The target is a haloacid dehalogenase-like hydrolase from Propionibacterium.

Target sequence: MTHSADTTDANRPRALEAVLWDFDGTLVNTEPMWFDAETEYVTGHGAPWPPEEARGYAGAAWTTSGGAMRDRLVEYGVDPSLTAWGVYDEVTGIVVRRLRASGGPMPGVLELLERVRAAGVPNAVVSASQARLVEAGLEVIGAADAFDALVTGPMIDHGKPDPDGYLLAARMLDVRPHRCVVIEDSPTGCESGRRAGALVVGVPSVVPLPPAPGQLRRTTLEGLTVEELERAVHEHLAEPAPVDVTGRAR

Starting nanobody sequence: QLQLVESGGGLVQPGGSLRLSCEASGFTFSRSIMGWYRQAPGKQRELVAFITRRGKTNYADSVKGRFTISRDNAKNTVYLQMNSLRPEDTAIYYCAKIINFTPDLMDAGASYWGKGTPVTVSS

Predicted starting complex, target first:
């Protein structure tokens, strides 16, 4: 028997092996800043960015939204060598600045994160956002050292709802995906967690979350405990379900 | 404060062996993912190997079968055993605490780095 950690019950098998966190709208409230940053960038270069057109790109991949802004800028005589990536990258910098000026944690995030860490359970972030944005957000909320892995970047080949980001996080933490909790604020993110085989805790921020079988839904993370997560994982493992996307038995 | 101190580098002939060590402090070593990177003169820093908290390992193709990463949590130390060394292994080797991952880049851009230990493979 090895008793090398400050765990509260080293003799009890732990079903909960990790908590995997979405970033945007789950840890940090970044969603409204993107639209404002796009507007600032495009109009700051002397081209119009009409709100009706801009709204049509909300939530779009960087190739689509960066491409649209680039095309608008080129149409108005701004640097014909611009790329969709280059524009997206510049706008990300504006989002980082706005985040540092006015960002904060979503309700209950810091308390739950600390409880998970105190229980010896690893945490990871999974986000399509660039590492510098995720890192800035974690700094702003005082959680820079709270995570064991950050899976970041637009280079996640199969973005949500595909499970690839959550599966990579589980692989890096060397944990079984079906013993993980995924915390998400969006329907596509919740689907990503389900496809990874994880227990999903949905906490809506800007869009409603429809009910889904086996998925927990909360209005806030306030008051949520590791004991509740552990119990929920036990129930998750007990239900008959297809194998996870990796083909692993639960 | 976080510190990573590499040692064990030096001059070695082709085909030789070296064992690098990295002593860590200022963070919970046993929960961290640790790795080794190297940078040859005029080249970009590249991943050599990493080891997860539970000991699962990953290696760059150029070193598979020749290098072995390991860890000793009681000593807060990560090791790189380098066998069958080649002139192209000549580089400064850096210990890293790795936090950031992307599917195609294992670059630890926001990770914490040691000062490095030089390895020269020549006759």
């Amino acid at each position: 028997m090895t008793h090398s950690a400050d765990t509260t019950d080293a003799n009890r098998p732990r079903a909960l092996e990790a908590v995997l966190w979405d970033f945007d709208g789950t840890l940090v409230n970044t969603e409204p800043m993107w639209f404002d940053a796009e507007t600032e960038y495009v109009t700051g270069h002397g081209a119009p960015w009409p709100p009706e057109e801009a709204r049509g790109y909300a939530g779009a991949a960087w190739t689509t939204s960066g491409g649209a802004m680039r095309d608008r800028l080129v149409e108005y005589g701004v640097d014909p060598s611009l790329t969709a990536w280059g524009v997206y990258d510049e706008v990300t910098g504006i989002v980082v600045r706005r985040l540092r000026a006015s960002g904060g944690p979503m309700p209950g995030v810091l308390e739950l994160l600390e409880r998970v860490r105190a229980a010896g359970v690893p945490n990871a972030v999974v986000s399509a956002s660039q590492a510098r944005l995720v890192e800035a957000g974690l700094e702003v909320i005082g959680a820079a050292d709270a995570f064991d892995a950050l899976v970041t970047g637009p280079m996640i080949d199969h973005g949500k709802p595909d499970p690839d980001g959550y599966l990579l996080a589980a692989r890096m933490l060397d944990v079984r995906p079906h013993r993980c909790v995924v915390i998400e604020d969006s329907p596509t993110g919740c689907e990503s967690g389900r496809r990874a085989g994880a227990l999903v805790v949905g906490v809506p921020s800007v869009v409603p979350l429809p009910p889904a079988p086996g998925q927990l839904r909360r209005t806030t993370l306030e008051g949520l405990t590791v004991e509740e997560l552990e119990r929920a994982v036990h129930e998750h493992l007990a239900e008959p379900a297809p194998v996870d996307v990796t083909g692993r038995a639960r | 404060q976080l510190q990573l101190v590499e040692s064990g580098g030096g001059l070695v002939q082709p085909g030789g062996s070296l064992r690098l060590s990295c002593e860590a402090s200022g963070f919970t070593f046993s929960r961290s993912i640790m790795g080794w990177y190297r940078q040859a003169p005029g080249k970009q820093r590249e991943l050599v190997a990493f080891i997860t908290r539970r000991g699962k390992t990953n290696y760059a193709d150029s070193v598979k079968g020749r290098f072995t990463i390991s860890r000793d949590n009681a000593k807060n130390t990560v090791y790189l055993q380098m066998n069958s060394l080649r002139p192209e292994d000549t580089a400064i080797y850096y210990c890293a605490k790795i936090i950031n991952f992307t599917p195609d880049l294992m670059d630890a851009g926001a990770s914490y780095w040691g000062k490095g230990t030089p390895v020269t493979v020549s006759s």

However plausible they look, all the structures and binding effects here are computed, not measured.

Q: Are the binder mutations I33N, R53Y, I99G and D104L together expected to increase affinity for the target?

A: No; a large decrease is expected. In the starting binder, I33 in CDR1 rests against target M172, R53 in CDR2 against target P122, and D104 in CDR3 against target M155. I99, also in CDR3, lies along target strand residues A149 and L150 and forms a backbone hydrogen bond with L150. The variant has no reliable binding pose. Losing hydrophobic isoleucines may contribute, but no single mutation can be blamed.

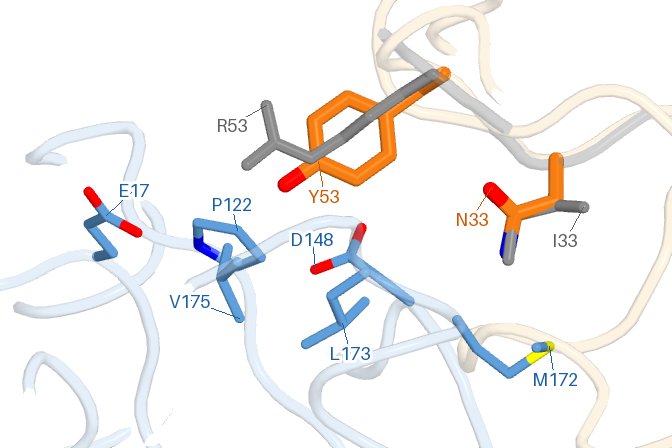
R53Y and I33N laid onto the earlier pose, with old side chains gray, new ones orange, and target residues, including P122, M172 and L173, blue. These views use one predicted model apiece and draw its polar contacts as dashes; the text follows the consensus of the predictions, so the two can differ.

Q: Is the I99T, F101R variant worth pursuing for binding?

A: No, it is predicted to bind far worse than the start. Binder F101, in CDR3, contacts target A149 and M172 while its backbone hydrogen-bonds to target L150 and T152. The variant cannot be placed with confidence. This largely nonpolar patch probably accommodates a polar threonine and a charged arginine poorly.

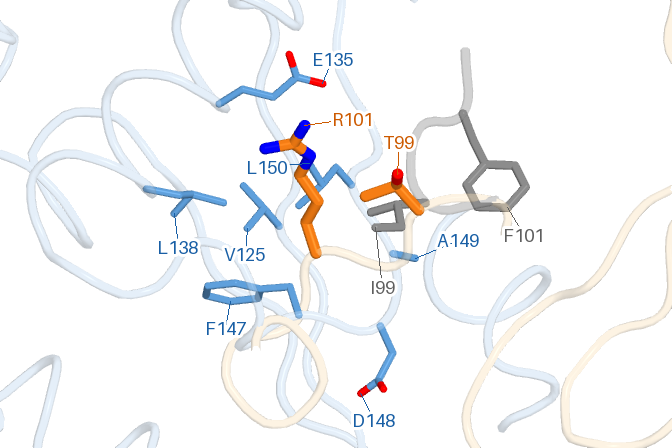
F101R and I99T overlaid on the earlier pose, near target E135, A149 and L150.

Q: Does the N100F variant bind more tightly or more loosely than the running best?

A: More tightly, by prediction, and it becomes the running best. Binder N100, in CDR3, hydrogen-bonds to target E135 and touches L150. Phenylalanine gives up that bond but spreads across target A131, E135, L150 and T152. Broader packing between helix and strand appears to outweigh the lost polar contact here.

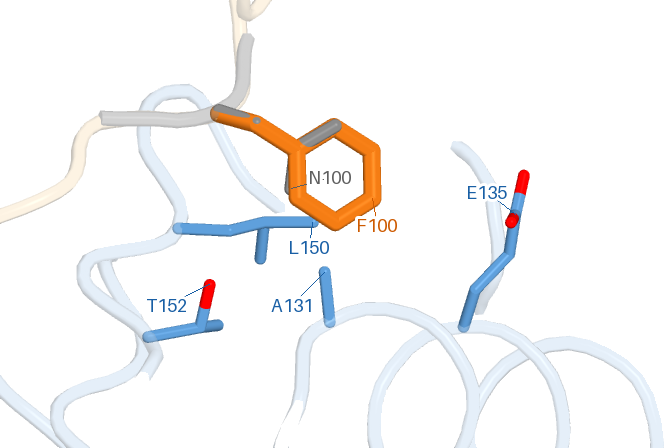
N100F with target A131, E135, L150 and T152.

Q: Claim: the F50M, F101N variant is a better binder than the running best. Agree or disagree?

A: Disagree; its computed binding is far worse. Binder F50, in CDR2, and F101 both press against M172 on a target helix, and F101 also reaches target A149. No dependable pose emerges for the variant. Stripping aromatic rings from around the target methionine is a likely cause.

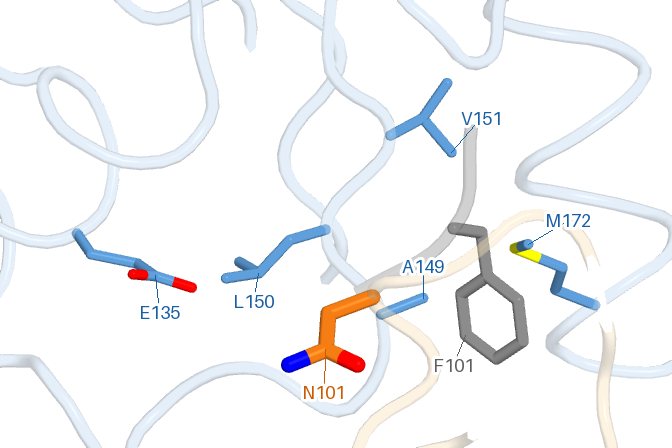
F101N with target A149, L150 and M172.

Q: Is F100Y expected to increase the binder's affinity?

A: No; a decrease is expected. Tyrosine keeps the contacts with target A131 and L150 but loses those with E135 and T152. The only addition is a hydroxyl, which may force the ring to sit differently without supplying a compensating hydrogen bond.

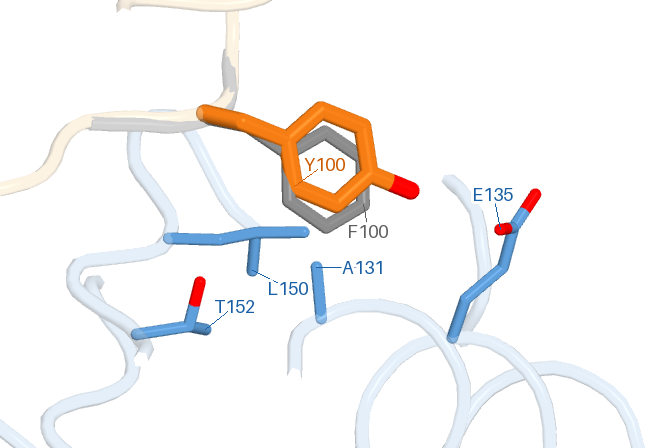
F100Y with target A131, E135, L150 and T152.

Q: Is the F50Y, F101N variant worth pursuing?

A: No, it is modelled to bind much more weakly. Binder Y50 makes no lasting contact where F50 meets target M172. N101 only grazes target L150 and M155, lacking the packing and backbone bonds of F101. The binder shifts, and its F100 picks up a backbone bond with target L150. Meanwhile binder R31 loses its salt bridge to target D148, I33 leaves target M172, and R53 loses its hydrogen bond to the target L173 backbone. The original rings seem to hold the wider interface in register.

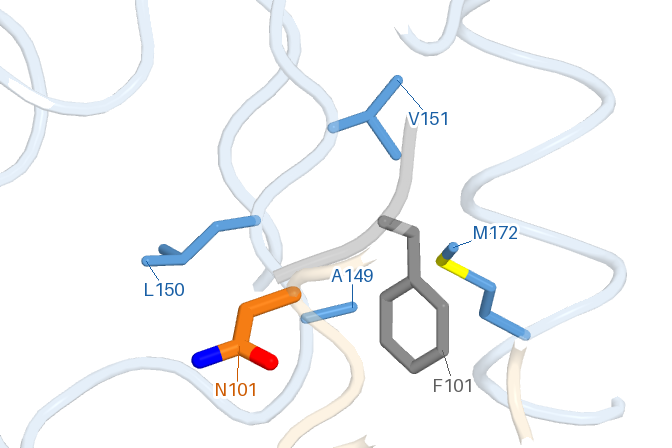
F101N with target A149, L150, V151 and M172.

Q: Would the I99W variant bind more tightly or more loosely than the running best?

A: Far more loosely, according to the prediction. Binder I99 fits against target A149 and L150 just where the backbones pair, and with tryptophan no convincing pose is found. Both residues are hydrophobic, so size or shape is the likely problem: the indole may keep the backbones apart.

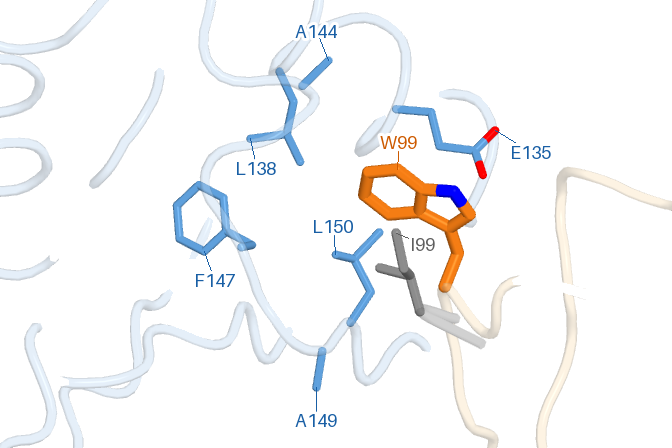
I99W with target F147, A149 and L150.

Q: Claim: combining R31L, R54G, F101L and P103I improves on the running best. Agree or disagree?

A: Disagree; predicted binding falls sharply. Binder R31, in CDR1, pairs with target D148, although it sits near the like-charged target R117. R54, in CDR2, leans on target D174 and hydrogen-bonds to its backbone, while P103, in CDR3, meets target M155. The variant alters all of these along with the F101 ring, and its placement is too uncertain to show which change matters most.

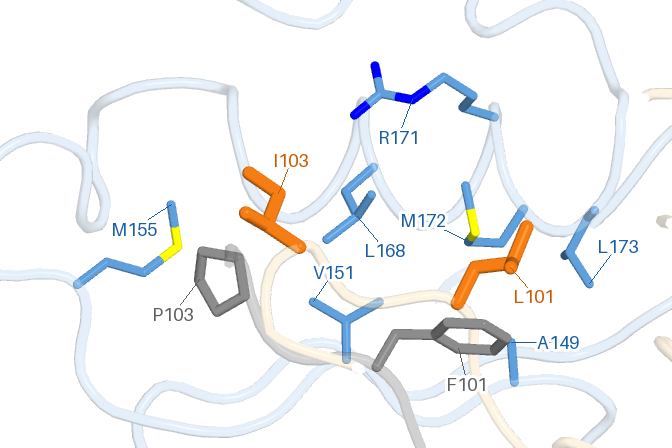
F101L and P103I superimposed on the earlier pose, near target A149, M155 and M172.

Q: Are R31T and T102H expected to raise affinity?

A: No; a large drop is expected. Binder T31 replaces the salt bridge to target D148 with a hydrogen bond and touches target P122. In CDR3, T102 brushes target T152 and L168, whereas H102 has no consistent partner. The pose moves, bringing binder R53 against target P122, I99 against target D148, and R54 into a salt bridge with target E17. However, binder I33 and F50 come off target M172, and F101 off target A149. That lost hydrophobic packing probably outweighs the gains.

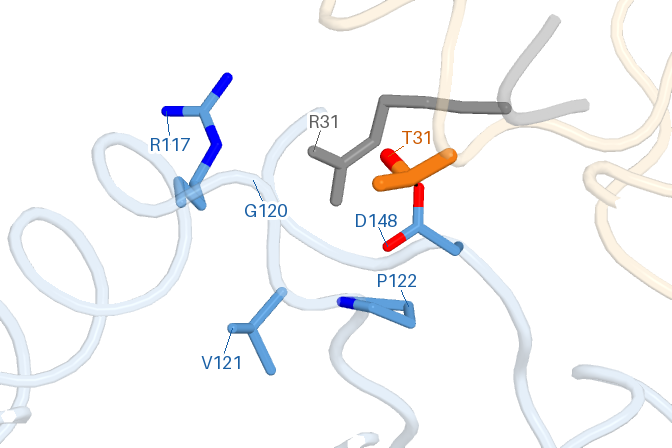
R31T with target R117, P122 and D148.

Q: Is the R53L, L105V variant worth pursuing for binding?

A: Yes, it is predicted to bind better, and both mutations join F100 in the running best. Binder L53 packs against target L173 where arginine hydrogen-bonds to its backbone. In CDR3, L105 only skims target L168 and M172, while the shorter V105 settles against M172. Binder R31 gains a hydrogen bond to the target R117 backbone, and R54 loses its bond to the target D174 backbone. Closer nonpolar packing may explain the gain, though neither mutation is tested alone.

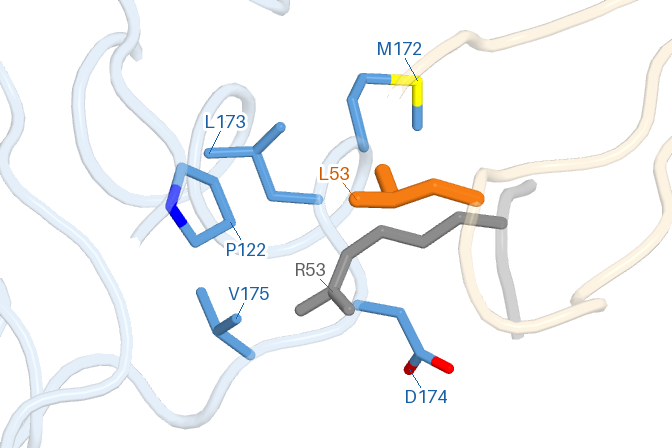
R53L with target P122, L173 and D174.

Q: Does a variant with K56R, I99P, F100H and T102Q bind more tightly or more loosely than the running best?

A: Much more loosely, as modelled, and without a trustworthy pose. In the running best, K56 in CDR2 touches target D174, F100 covers target A131, E135 and L150, and T102 makes only glancing contact. Proline lacks a backbone NH and restricts the loop, so I99P could disrupt pairing with target L150, but the other mutations may also contribute.

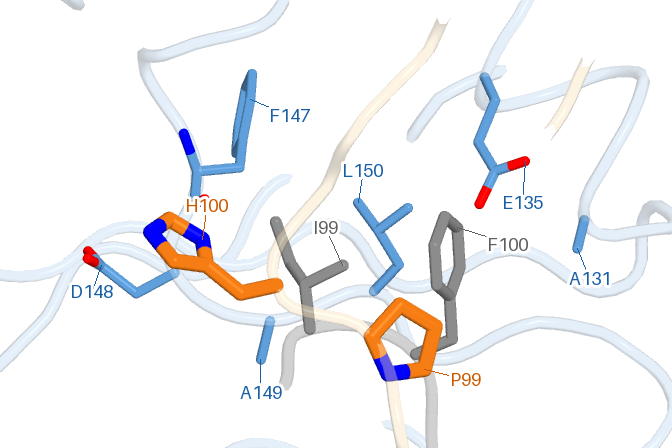
I99P and F100H with target E135, A149 and L150.

Q: Claim: the F100N, V105L variant binds better than the running best. Agree or disagree?

A: Disagree; it is computed to bind far worse. These reversions remove the ring lying on target A131, E135 and L150 and the valine against target M172, and no reliable pose remains. The variant differs from the start only by R53L, which suggests that binder L53 is no help on its own.

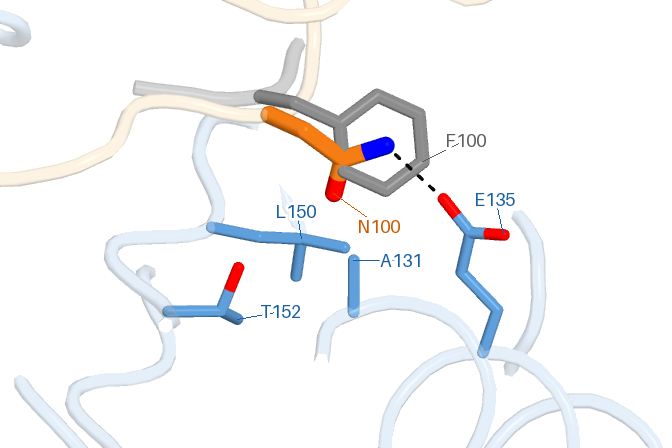
F100N with target A131, E135, L150 and T152.

Q: Should T52G, L53F, R54Y and I99F together be expected to increase affinity?

A: No; a steep decrease is expected. In CDR2, binder T52 lightly touches target M172 and D174, L53 meets target L173, and R54 meets target D174. Where the variant sits is unresolved. Phenylalanine at binder position 99 may crowd target A149 and L150, as tryptophan seems to, but the CDR2 mutations cloud that comparison.

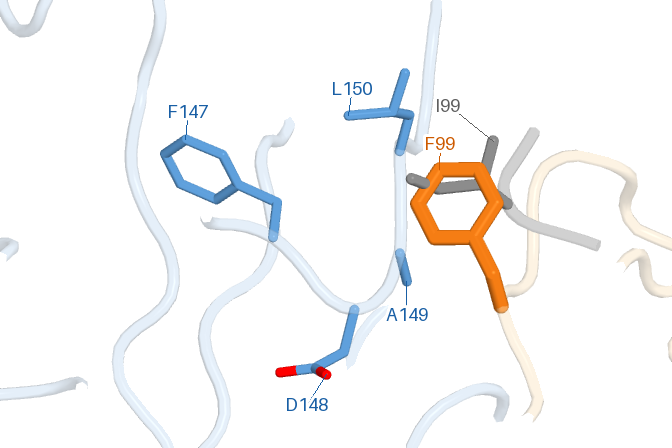
I99F with target F147, D148, A149 and L150.

Q: Is a variant with L53R, K56S, F100N and P103A worth pursuing?

A: Yes, its predicted binding is better, and it becomes the running best. Binder R53 and N100 regain their hydrogen bonds to the target L173 backbone and target E135, respectively. S56 hydrogen-bonds to target D174, which lysine merely rests against, and A103 has only faint contact with target M155 where proline packs. Binder T52 and R54 also gain hydrogen bonds to target D174, while R31 loses its bond to target R117. The small serine may let CDR2 close around the aspartate, although this trial cannot apportion the credit.

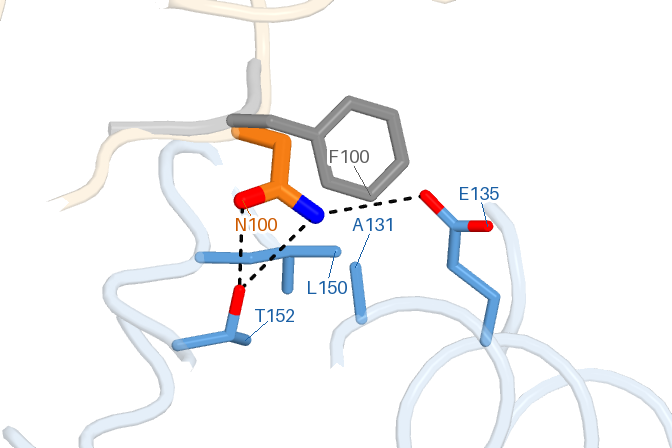
F100N beside target A131, E135, L150 and T152.

Q: Does the A103P variant bind more tightly or more loosely than the running best?

A: Far more loosely, by prediction. Proline restores packing against target M155, yet the backbone of binder R54 loses its hydrogen bond to target D174. These contacts scarcely explain so large a drop; proline may constrain CDR3 unfavorably. The lone mutation does show that alanine is preferred in this background.

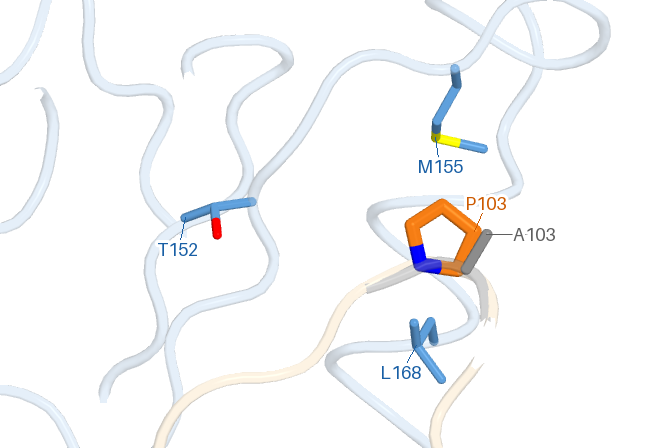
A103P with target T152, M155 and L168.

The best design overall differs from the start by K56S, P103A and L105V. It is predicted to bind far better, with a confidently modelled interface.

Its sequence: QLQLVESGGGLVQPGGSLRLSCEASGFTFSRSIMGWYRQAPGKQRELVAFITRRGSTNYADSVKGRFTISRDNAKNTVYLQMNSLRPEDTAIYYCAKIINFTADVMDAGASYWGKGTPVTVSS

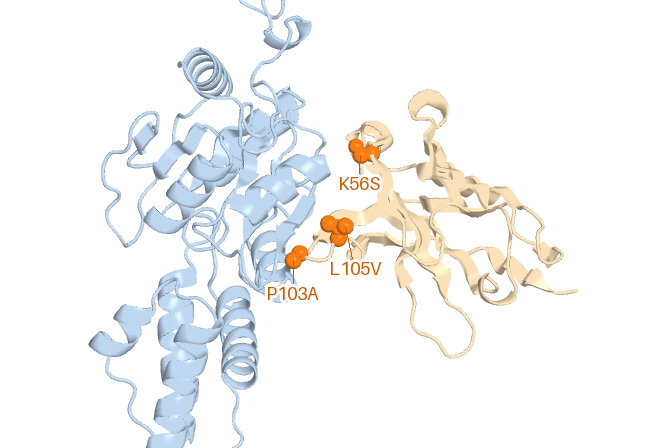
The whole final complex, with the target pale blue, the binder pale orange, and side chains that differ from the start as orange spheres.

Against this target, the predictions favor a CDR3 whose backbone pairs with target L150 and T152, with a branched aliphatic isoleucine at binder position 99 and phenylalanine at 101. They favor hydrophobic side chains around target M172, supplied by binder I33, F50 and F101, and hydrogen-bond partners around target D174, supplied by binder T52, R54 and S56. The best design also has R31 paired with target D148, R53 bonded to the target L173 backbone, and a compact V105 against target L168.

Binder position 100 allows some choice: phenylalanine beats asparagine and tyrosine in direct comparisons, yet the best design uses asparagine to bond with target E135. The predictions argue most directly against tryptophan at binder position 99 and, in the best design, proline at 103. Every variant that replaces I99 or F101 has far weaker predicted binding, though most also carry other mutations.